# Design review: an antibody Fv against actin-related protein 2/3 complex subunit 3

Target, actin-related protein 2/3 complex subunit 3: MPAYHSEIEEFQRQVGNMAILPLRTKVRGPAPSVNADNDIIDESLYYFKANVFFRTYEVKSEVDRVLIYITLYITECLKKLARCTSKEQGQQELYAMAIAKFDIPGDAGFPLNSVYSKPDNADLMREYLLQLRQETGYRVLEKVFDTTDDKPNKWWICFARKRFMEKSLSGPGQ

Starting Fv, numbered sequentially along each chain: VH: EVQLVESGGGLVQPGGSLRLSCAASEFTLSDYEMSWVRQAPGKGLEWVSVIYFDGDADYADSVKGRFTISRDSSKNTLYLQMNSLRAEDTAVYYCARLLLQLRFDYWGQGTLVTVSS VL: DIQMTQPPSPLFASVGDRVTITCRASQSVIVALAWYQQKPGKAPKLLIYKADTLQSGVPSRFSGSGSETEFTLTISSLQPDDFATYYCQQAYSIPYTFGQGTKVEIK

Folding the sequences together gives this model.
């Protein structure tokens, strides 16, 4: 069964070889805020439970690189939330993780340097990835804590140990 | 080397207006969020305003409705239009680059605004 | 608004001393806290962000710690260049707010 690729075909700006795409978000950053029904994060979440099982994935576009990054980051969110006992704790942990030090394309610890290029403007790349991390974290939090009983949704948490493309954004690059 | 150079400060009467400029070099100003931060003589630092990537802005309550932050991408310059000035607006005004919405990593040298009759 | 409180100024110290400066937030800022150094007539200089991360080019004798509401800037061995005023600043929410500053003066 082939993996799911982004169906978004057009973008105006990029950083490195990643597209800067509009986001349905209140998080400030390089991506313009839009009031659309569906954005790249929605698409990544929709494909996540199928794509996360693929050990290899062909990069077809600058937009796919955004989908790949979000897919890897969703896994990091699930790992963190698996150890949380409340939505409030989950929100605090995901915020701290989003703004913690992270590698970008070109850094030695970044797991996919073979398919991502070092950006000319590293600050812009960090701003964009931070915006993606924060908004993705908010949406994963809502998926996992989708009831008022503060119990995490096991049908999301069960994917916390999967490794899309055999890579992880956490720990030493493998 | 990144540089921010403020200008346009001076002595102005209460109720007057002044426009501050901040020329940026060695980076494209519109690729960053930018702020004004002020410091009254002998006092601490006070955030004044921020302009975001999309040109939207936020302001401290003390200046909201009186001050307007803007930029001109063709001149790589940040502006602060200050109207209805008051004595408590007397300060050195710094232009600062905001990175990751977490820190002001580069600051200009500041320009002094004195509001006095 | 989030109020940032630093201890009374000045703090007297000698070259070689270990200096600690504290900062308290009126509500949690998680780790969204920065430290700045300012000398008379000069602009502030970023030292630490995200509570514990050293800005590029800042000497390793500077360090930060803390989370939530209590934060500390430490200078492990005070140098002559370190006599200055130090500000904490929360970056968690608008309006961004600074502490009133702690001046480190020669004893």
């Amino acid at each position: 069964m082939p993996a799911y690729h982004s169906e978004i075909e057009e973008f105006q700006r990029q950083v490195g070889n990643m597209a800067i795409l509009p986001l349905r978000t209140k998080v400030r950053g390089p991506a313009p805020s839009v009031n659309a029904d569906n954005d790249i994060i929605d698409e990544s979440l929709y494909y996540f439970k199928a794509n996360v099982f693929f050990r290899t994935y062909e990069v077809k576009s600058e937009v796919d690189r955004v989908l790949i990054y979000i897919t890897l980051y969703i896994t990091e969110c699930l790992k963190k939330l698996a150890r949380c006992t409340s939505k409030e704790q989950g929100q605090q942990e995901l915020y701290a993780m989003a703004i913690a030090k992270f590698d970008i394309p070109g850094d030695a610890g970044f797991p996919l340097n073979s398919v991502y290029s070092k950006p000319d403007n590293a600050d812009l790349m960090r701003e964009y990835l931070l915006q993606l991390r924060q908004e993705t974290g908010y949406r994963v939090l809502e998926k996992v804590f989708d009831t008022t009983d503060d119990k995490p949704n096991k049908w999301w948490i069960c994917f916390a140990r999967k490794r899309f493309m055999e890579k992880s954004l956490s720990g030493p690059g493998q | 080397e990144v540089q921010l150079v403020e200008s346009g400060g001076g002595l102005v009467q209460p109720g007057g207006s002044l426009r501050l400029s901040c020329a940026a070099s060695e980076f494209t100003l519109s690729d960053y969020e930018m702020s004004w931060v002020r410091q009254a003589p002998g006092k601490g630092l006070e955030w004044v305003s921020v302009i975001y990537f999309d040109g939207d802005a936020d302001y401290a309550d003390s200046v909201k409705g009186r001050f307007t932050i803007s930029r001109d991408s063709s001149k790589n310059t940040l502006y602060l239009q200050m109207n209805s000035l008051r004595a408590e607006d007397t300060a050195v005004y710094y232009c600062a680059r905001l990175l990751l919405q977490l820190r002001f990593d580069y600051w200009g040298q500041g320009t002094l605004v004195t509001v006095s009759s | 608004d989030i109020q940032m409180t630093q201890p009374p100024s000045p703090l007297f110290a000698s070259v070689g001393d270990r200096v600690t400066i504290t900062c308290r937030a009126s509500q949690s800022v998680i780790v969204a806290l920065a430290w700045y150094q300012q000398k008379p007539g000069k602009a502030p200089k970023l030292l630490i962000y995200k509570a514990d991360t050293l800005q590029s080019g800042v000497p390793s004798r500077f360090s930060g710690s803390g989370s939530e509401t209590e934060f500390t800037l430490t200078i492990s061995s005070l140098q002559p260049d370190d006599f200055a005023t130090y500000y904490c600043q929360q970056a968690y929410s608008i309006p961004y707010t600074f502490g009133q500053g702690t001046k480190v003066e020669i004893k």

All structures and binding effects here were computed rather than measured, and may be mistaken.

## Trial 1: heavy L102H

The binder bearing heavy L102H was predicted to fall far short of the starting design, the running best at the outset. Heavy Leu102, in CDR-H3, had rested against target Ile99. The variant could not be placed reliably on the target, so its contacts were unknown. A polar imidazole was probably a poor partner for that aliphatic side chain.

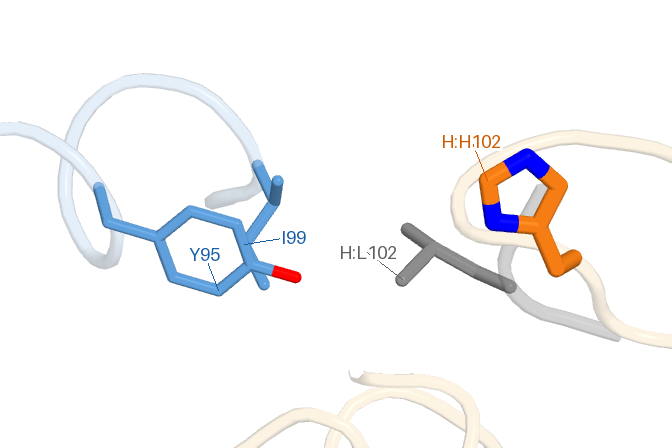
Heavy L102H laid onto the earlier design's pose, with the old side chain in gray, the new one in orange, and target Tyr95 and Ile99 in blue. Each close-up shows one of several predicted models, with close polar atoms joined by dashes; a bond that most other predictions lack is treated as absent in the text.

## Trial 2: light Y96W

The binder was altered by light Y96W, and its predicted grip on the target tightened. Neither tyrosine nor tryptophan at this CDR-L3 position touched the target consistently. Elsewhere, heavy Phe53 picked up target Leu124, while heavy Gln101 lost its hydrogen bond to the backbone of target Arg28. The larger ring may have helped indirectly by adjusting how the loops sat together. The swap was carried forward.

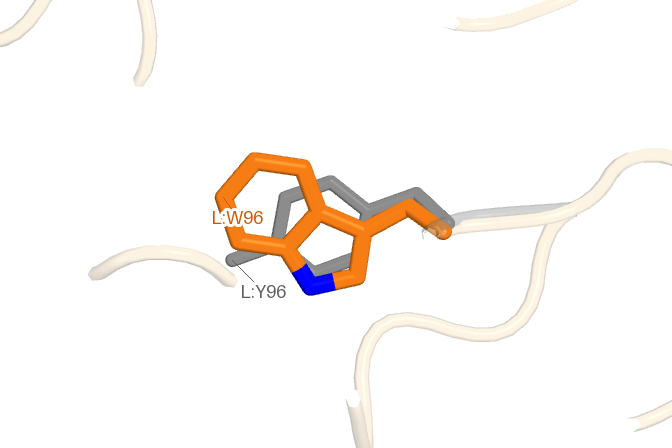
Light Y96W, with no target residue near enough to be drawn.

## Trial 3: heavy D31R

Heavy D31R was modeled next, and it appeared to impair binding severely. In CDR-H1, heavy Asp31 had only grazed target Arg13, Asn121 and Leu124, yet the variant had no dependable binding pose. A long, positive side chain near target Arg13 could have brought repulsion or crowding, although there were no new contacts with which to check that idea.

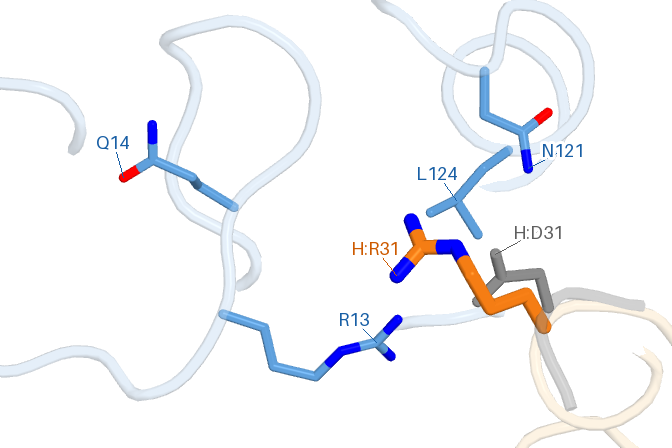
Heavy D31R overlaid on the earlier design's pose, beside target Arg13, Gln14, Asn121 and Leu124.

## Trial 4: heavy F53M, L99N and L100F

The binder bearing heavy F53M, L99N and L100F underperformed the running best by a wide predicted margin. Heavy Phe53 in CDR-H2 had covered target Gly29, Pro30, Leu124 and Glu127. In CDR-H3, heavy Leu99 had met target Asp123, and heavy Leu100 had lain against target Arg126, Glu127 and Leu130.

No trustworthy pose emerged for the variant. Reshaping so much of the nonpolar surface facing one helix plausibly spoiled the fit, but the loss could not be assigned to a single swap.

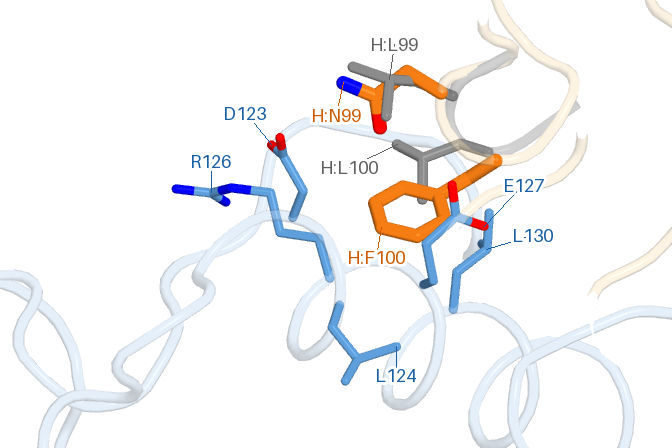
Heavy L100F and L99N laid onto the earlier design's pose, with target Asp123, Leu124, Arg126, Glu127 and Leu130.

## Trial 5: heavy E33Q

Heavy E33Q altered CDR-H1, and the binder's computed hold on the target strengthened. Heavy Glu33 had placed its negative charge close to that of target Glu127. Glutamine, similar in size but neutral, made only glancing contact with target Arg28, Gly29 and Glu127. The gain therefore most likely came from relieving repulsion. This swap joined light Y96W in the running best.

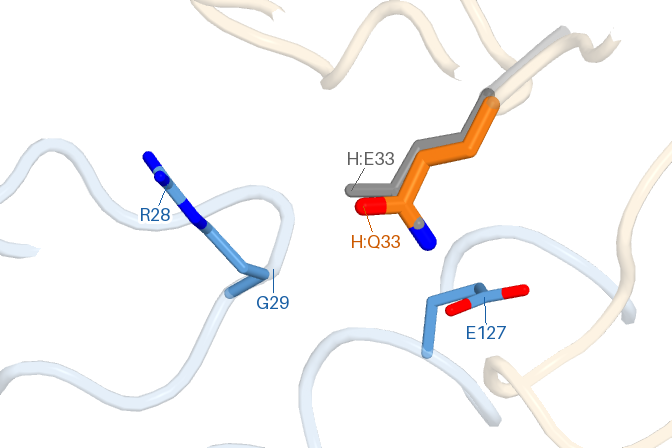
Heavy E33Q beside target Arg28, Gly29 and Glu127.

## Trial 6: heavy R103F with light V29I and A91L

This model combined heavy R103F with light V29I and A91L, and the set appeared to enhance binding. Heavy position 103 in CDR-H3 and light position 29 in CDR-L1 made no lasting target contact before or after. Light position 91 in CDR-L3 merely brushed target Tyr95 as either alanine or leucine.

These contacts did not explain the gain. Added nonpolar bulk may have supported the loops from within, but no swap was tested alone. All three were carried forward.

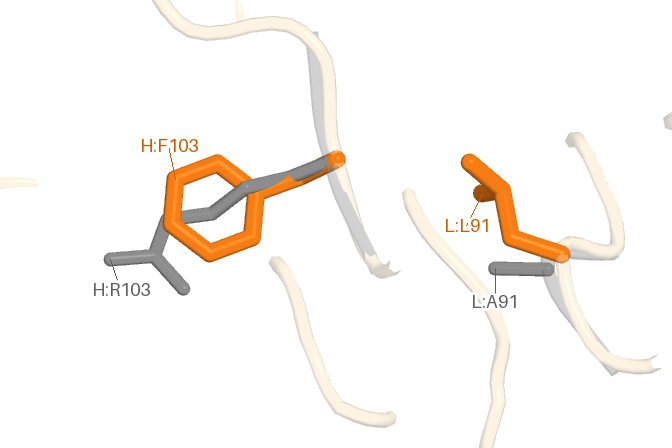
Light A91L and heavy R103F, with no target residue close enough to show.

## Trial 7: light Y92F

The binder bearing light Y92F was predicted to perform much like the running best. Both rings at this CDR-L3 position leaned against target Tyr95. Since phenylalanine lacks only the hydroxyl of tyrosine, the ring seemed to supply what this contact needed. Light Tyr92 was retained.

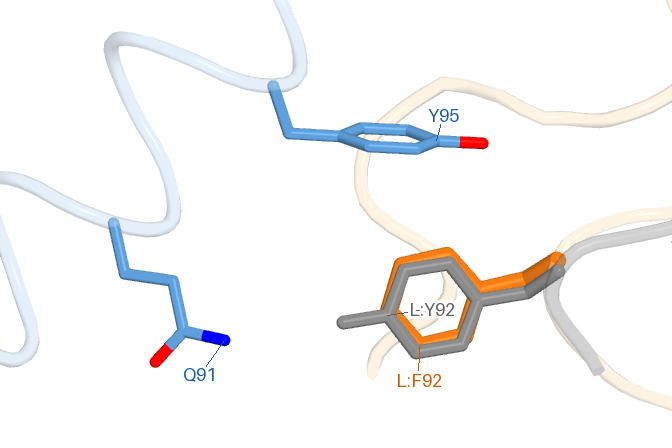
Light Y92F with target Gln91 and Tyr95.

## Trial 8: heavy Y32T

The binder was changed by heavy Y32T, which loosened its predicted grip. Heavy Tyr32 in CDR-H1 had both pressed against target Asp123 and hydrogen-bonded to it. Threonine made no stable contact, presumably because its hydroxyl could not reach as far. Heavy Leu99 also came away from target Asp123, and a new hydrogen bond from heavy Asp31 to target Asn121 evidently did not compensate.

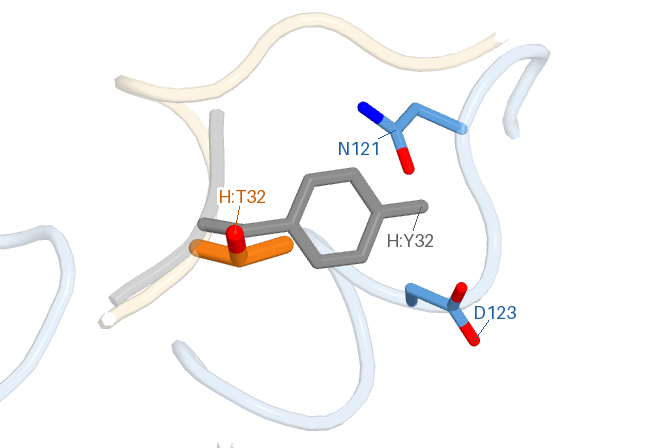
Heavy Y32T near target Asn121 and Asp123.

## Trial 9: heavy F53Y

The swap modeled here was heavy F53Y, and it appeared to weaken binding. Tyrosine preserved the CDR-H2 ring's contacts with target Gly29, Pro30 and Glu127, and added a hydrogen bond to that glutamate. However, heavy Asp58 lost the salt bridge that it made with target Arg28 in the running best. That loss, or the cost of stripping water from the hydroxyl, may have outweighed the new bond.

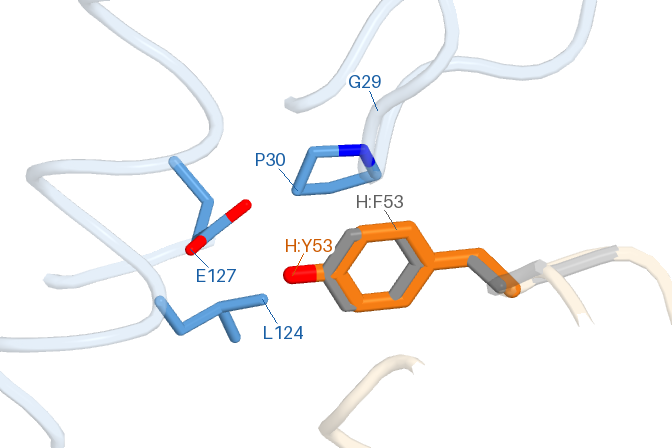
Heavy F53Y among target Gly29, Pro30, Leu124 and Glu127.

## Trial 10: heavy L100I

In the predictions, the binder bearing heavy L100I greatly underperformed the running best. Isoleucine kept the backbone hydrogen bond to target Glu127 and still met target Leu130, but lost leucine's close fit against target Arg126 and Glu127. The two side chains are equal in size and similarly hydrophobic, so shape was the likely cause: isoleucine branches nearer the backbone and apparently covered this helix less well.

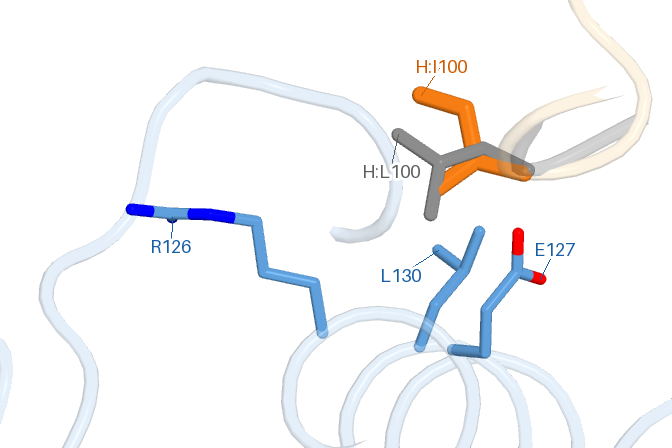
Heavy L100I with target Arg126, Glu127 and Leu130.

## Trial 11: heavy D54L

Heavy D54L was introduced, and the expected grip stayed about as it was. Heavy Asp54 in CDR-H2 had formed a salt bridge with target Arg28 in the starting design, but hardly reached it in the running best. Leucine instead settled against target Pro32, while heavy Gln101 stopped resting on target Arg28. The gain and loss may have cancelled, and the swap was not kept.

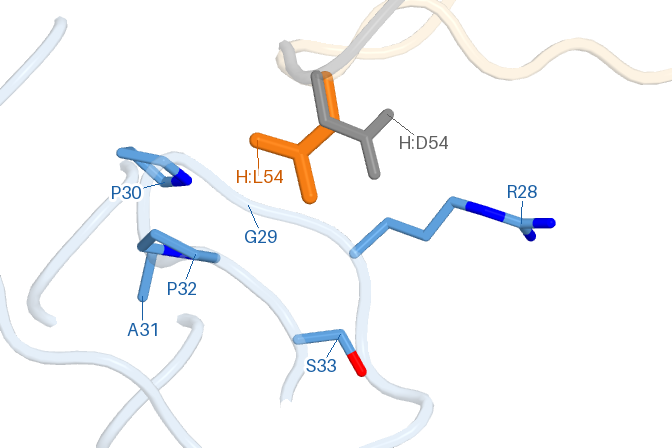
Heavy D54L alongside the target stretch from Arg28 to Ser33.

## Trial 12: heavy L100F

Modeled on its own, heavy L100F appeared to impair binding. Like leucine, phenylalanine contacted target Arg126, Glu127 and Leu130 and kept the backbone hydrogen bond to Glu127, so the contacts offered no explanation. Taken with the isoleucine result, this suggested a site suited to leucine's particular shape, where a large, flat ring reached the same neighbors less comfortably.

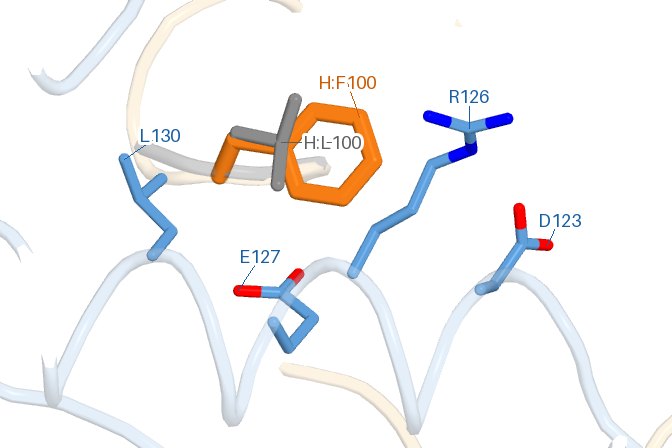
Heavy L100F beside target Asp123, Arg126, Glu127 and Leu130.

## Trial 13: heavy L102I

The binder carrying heavy L102I was computed to underperform the running best. Both isomers touched target Ile99, so no missing contact accounted for the decline. Branching next to the backbone may have changed the local fit or the conformation of CDR-H3. With histidine also disfavored here, the position seemed to need leucine's geometry as well as its nonpolar character.

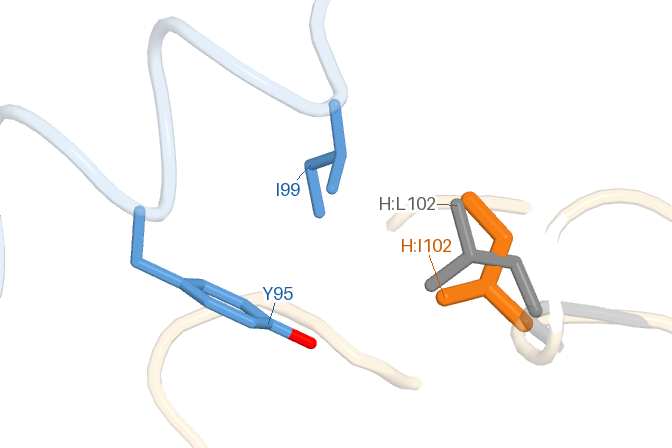
Heavy L102I with target Tyr95 and Ile99.

## Trial 14: heavy Q101S

The binder was altered by heavy Q101S, leaving its predicted hold essentially unchanged. In the running best, heavy Gln101 of CDR-H3 lay against target Arg28 and had regained its hydrogen bond to that residue's backbone. The shorter serine made no persistent contact. Glutamine's interactions may thus have been worth little after the cost of ordering and desolvating a flexible side chain. The swap was not adopted.

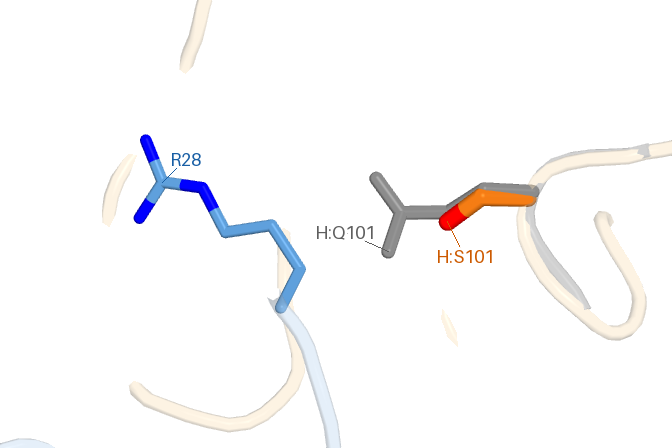
Heavy Q101S near target Arg28.

## Trial 15: heavy F53Y, D56E and L100A

Heavy F53Y, D56E and L100A were modeled together and appeared to weaken binding greatly. Heavy Tyr53 again kept the ring contacts and hydrogen-bonded to target Glu127. Heavy Ala100 retained its backbone bond to that residue but gave up all of leucine's packing along the helix. In CDR-H2, heavy Glu56 only skimmed target Arg28, where aspartate had formed a salt bridge. Heavy Asp58 also lost its bridge to that arginine, while heavy Asp54 gained one.

Removing the leucine was a plausible contributor, but F53Y had been unfavorable alone and D56E was never isolated.

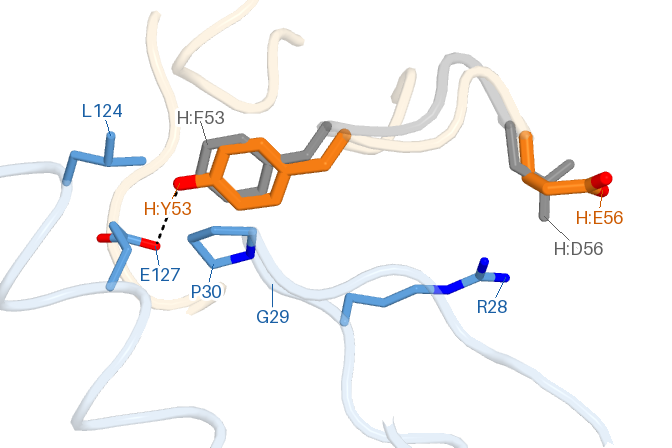
Heavy F53Y and D56E with target Arg28, Gly29, Pro30, Leu124 and Glu127.

## Trial 16: light V31L

The binder bearing light V31L was predicted to perform about as well as the running best. In CDR-L1, light Val31 had sat against target Ile99, whereas leucine met target Ala96 on the same helix. This looked like an even exchange of nonpolar contacts, and valine stayed.

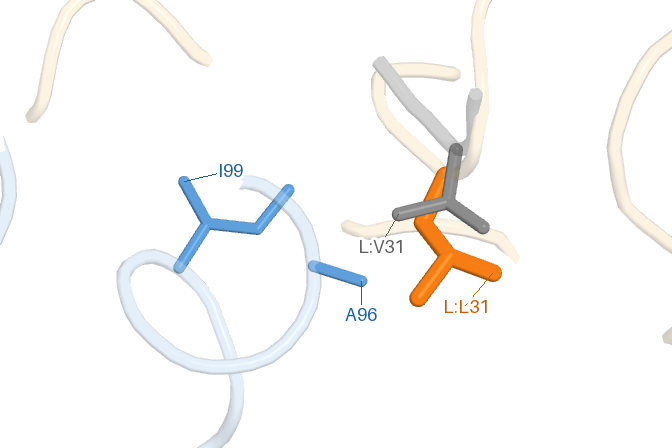
Light V31L beside target Ala96 and Ile99.

## Trial 17: light V31W

The binder received light V31W, and its modeled grip loosened. Tryptophan maintained valine's contact with target Ile99 and extended to target Ala100, so the contacts alone did not explain the loss. Given that leucine had been tolerated, the much larger indole may have crowded the site or strained the loop.

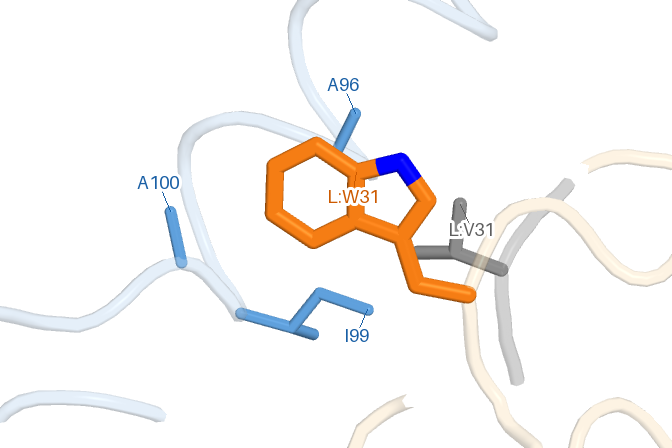
Light V31W with target Ala96, Ile99 and Ala100.

## The resulting design

The overall best was the design from trial 6, carrying heavy E33Q and R103F with light V29I, A91L and Y96W. It was predicted to bind far better than the starting Fv, and its interface was modeled with confidence. None of the retained swaps made more than a glancing contact with the target.

Final Fv: VH: EVQLVESGGGLVQPGGSLRLSCAASEFTLSDYQMSWVRQAPGKGLEWVSVIYFDGDADYADSVKGRFTISRDSSKNTLYLQMNSLRAEDTAVYYCARLLLQLFFDYWGQGTLVTVSS VL: DIQMTQPPSPLFASVGDRVTITCRASQSIIVALAWYQQKPGKAPKLLIYKADTLQSGVPSRFSGSGSETEFTLTISSLQPDDFATYYCQQLYSIPWTFGQGTKVEIK

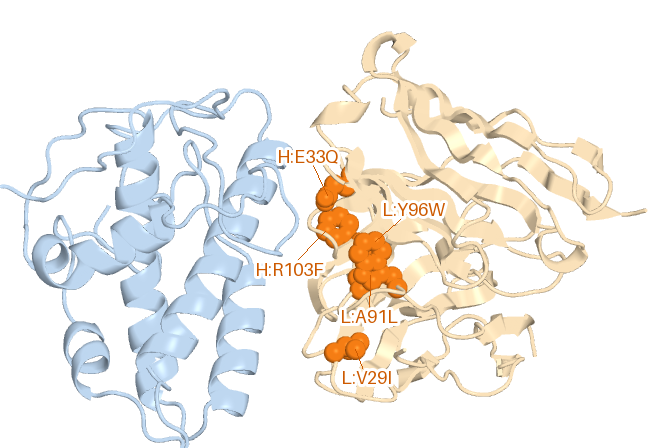
The whole final complex, with the target in pale blue, the binder in pale orange, and side chains that differ from the start as orange spheres.

## What this target wants from a binder

Along the target helix from Asp123 to Leu130, the predictions favored leucine at heavy 100 and tyrosine at heavy 32, with heavy Leu99 alongside. Near target Glu127 they preferred a neutral amide to an acid at heavy 33, and phenylalanine to tyrosine at heavy 53. Target Arg28 was held by the ring of heavy Tyr52 and the negative charges of heavy Asp56 and Asp58, although none of these was varied alone.

Around target Tyr95 and Ile99, the predictions favored well-fitted nonpolar side chains: leucine at heavy 102, valine or leucine at light 31, and tyrosine or phenylalanine at light 92. Light Ile30, Ala32 and Lys50, the last hydrogen-bonded to the backbone of target Ile99, completed this patch but went untested. Behind the contact surface, light Trp96 was favored, as was the combination of heavy Phe103 with light Ile29 and Leu91. Heavy 54 tolerated leucine and heavy 101 tolerated serine.

The predictions argued against arginine at heavy 31, threonine at heavy 32, isoleucine or phenylalanine at heavy 100, histidine or isoleucine at heavy 102, and tryptophan at light 31. Overall, they favored preserving the shapes that already fitted and removing a like-charge pairing over adding bulk or a hydrogen bond at an established contact.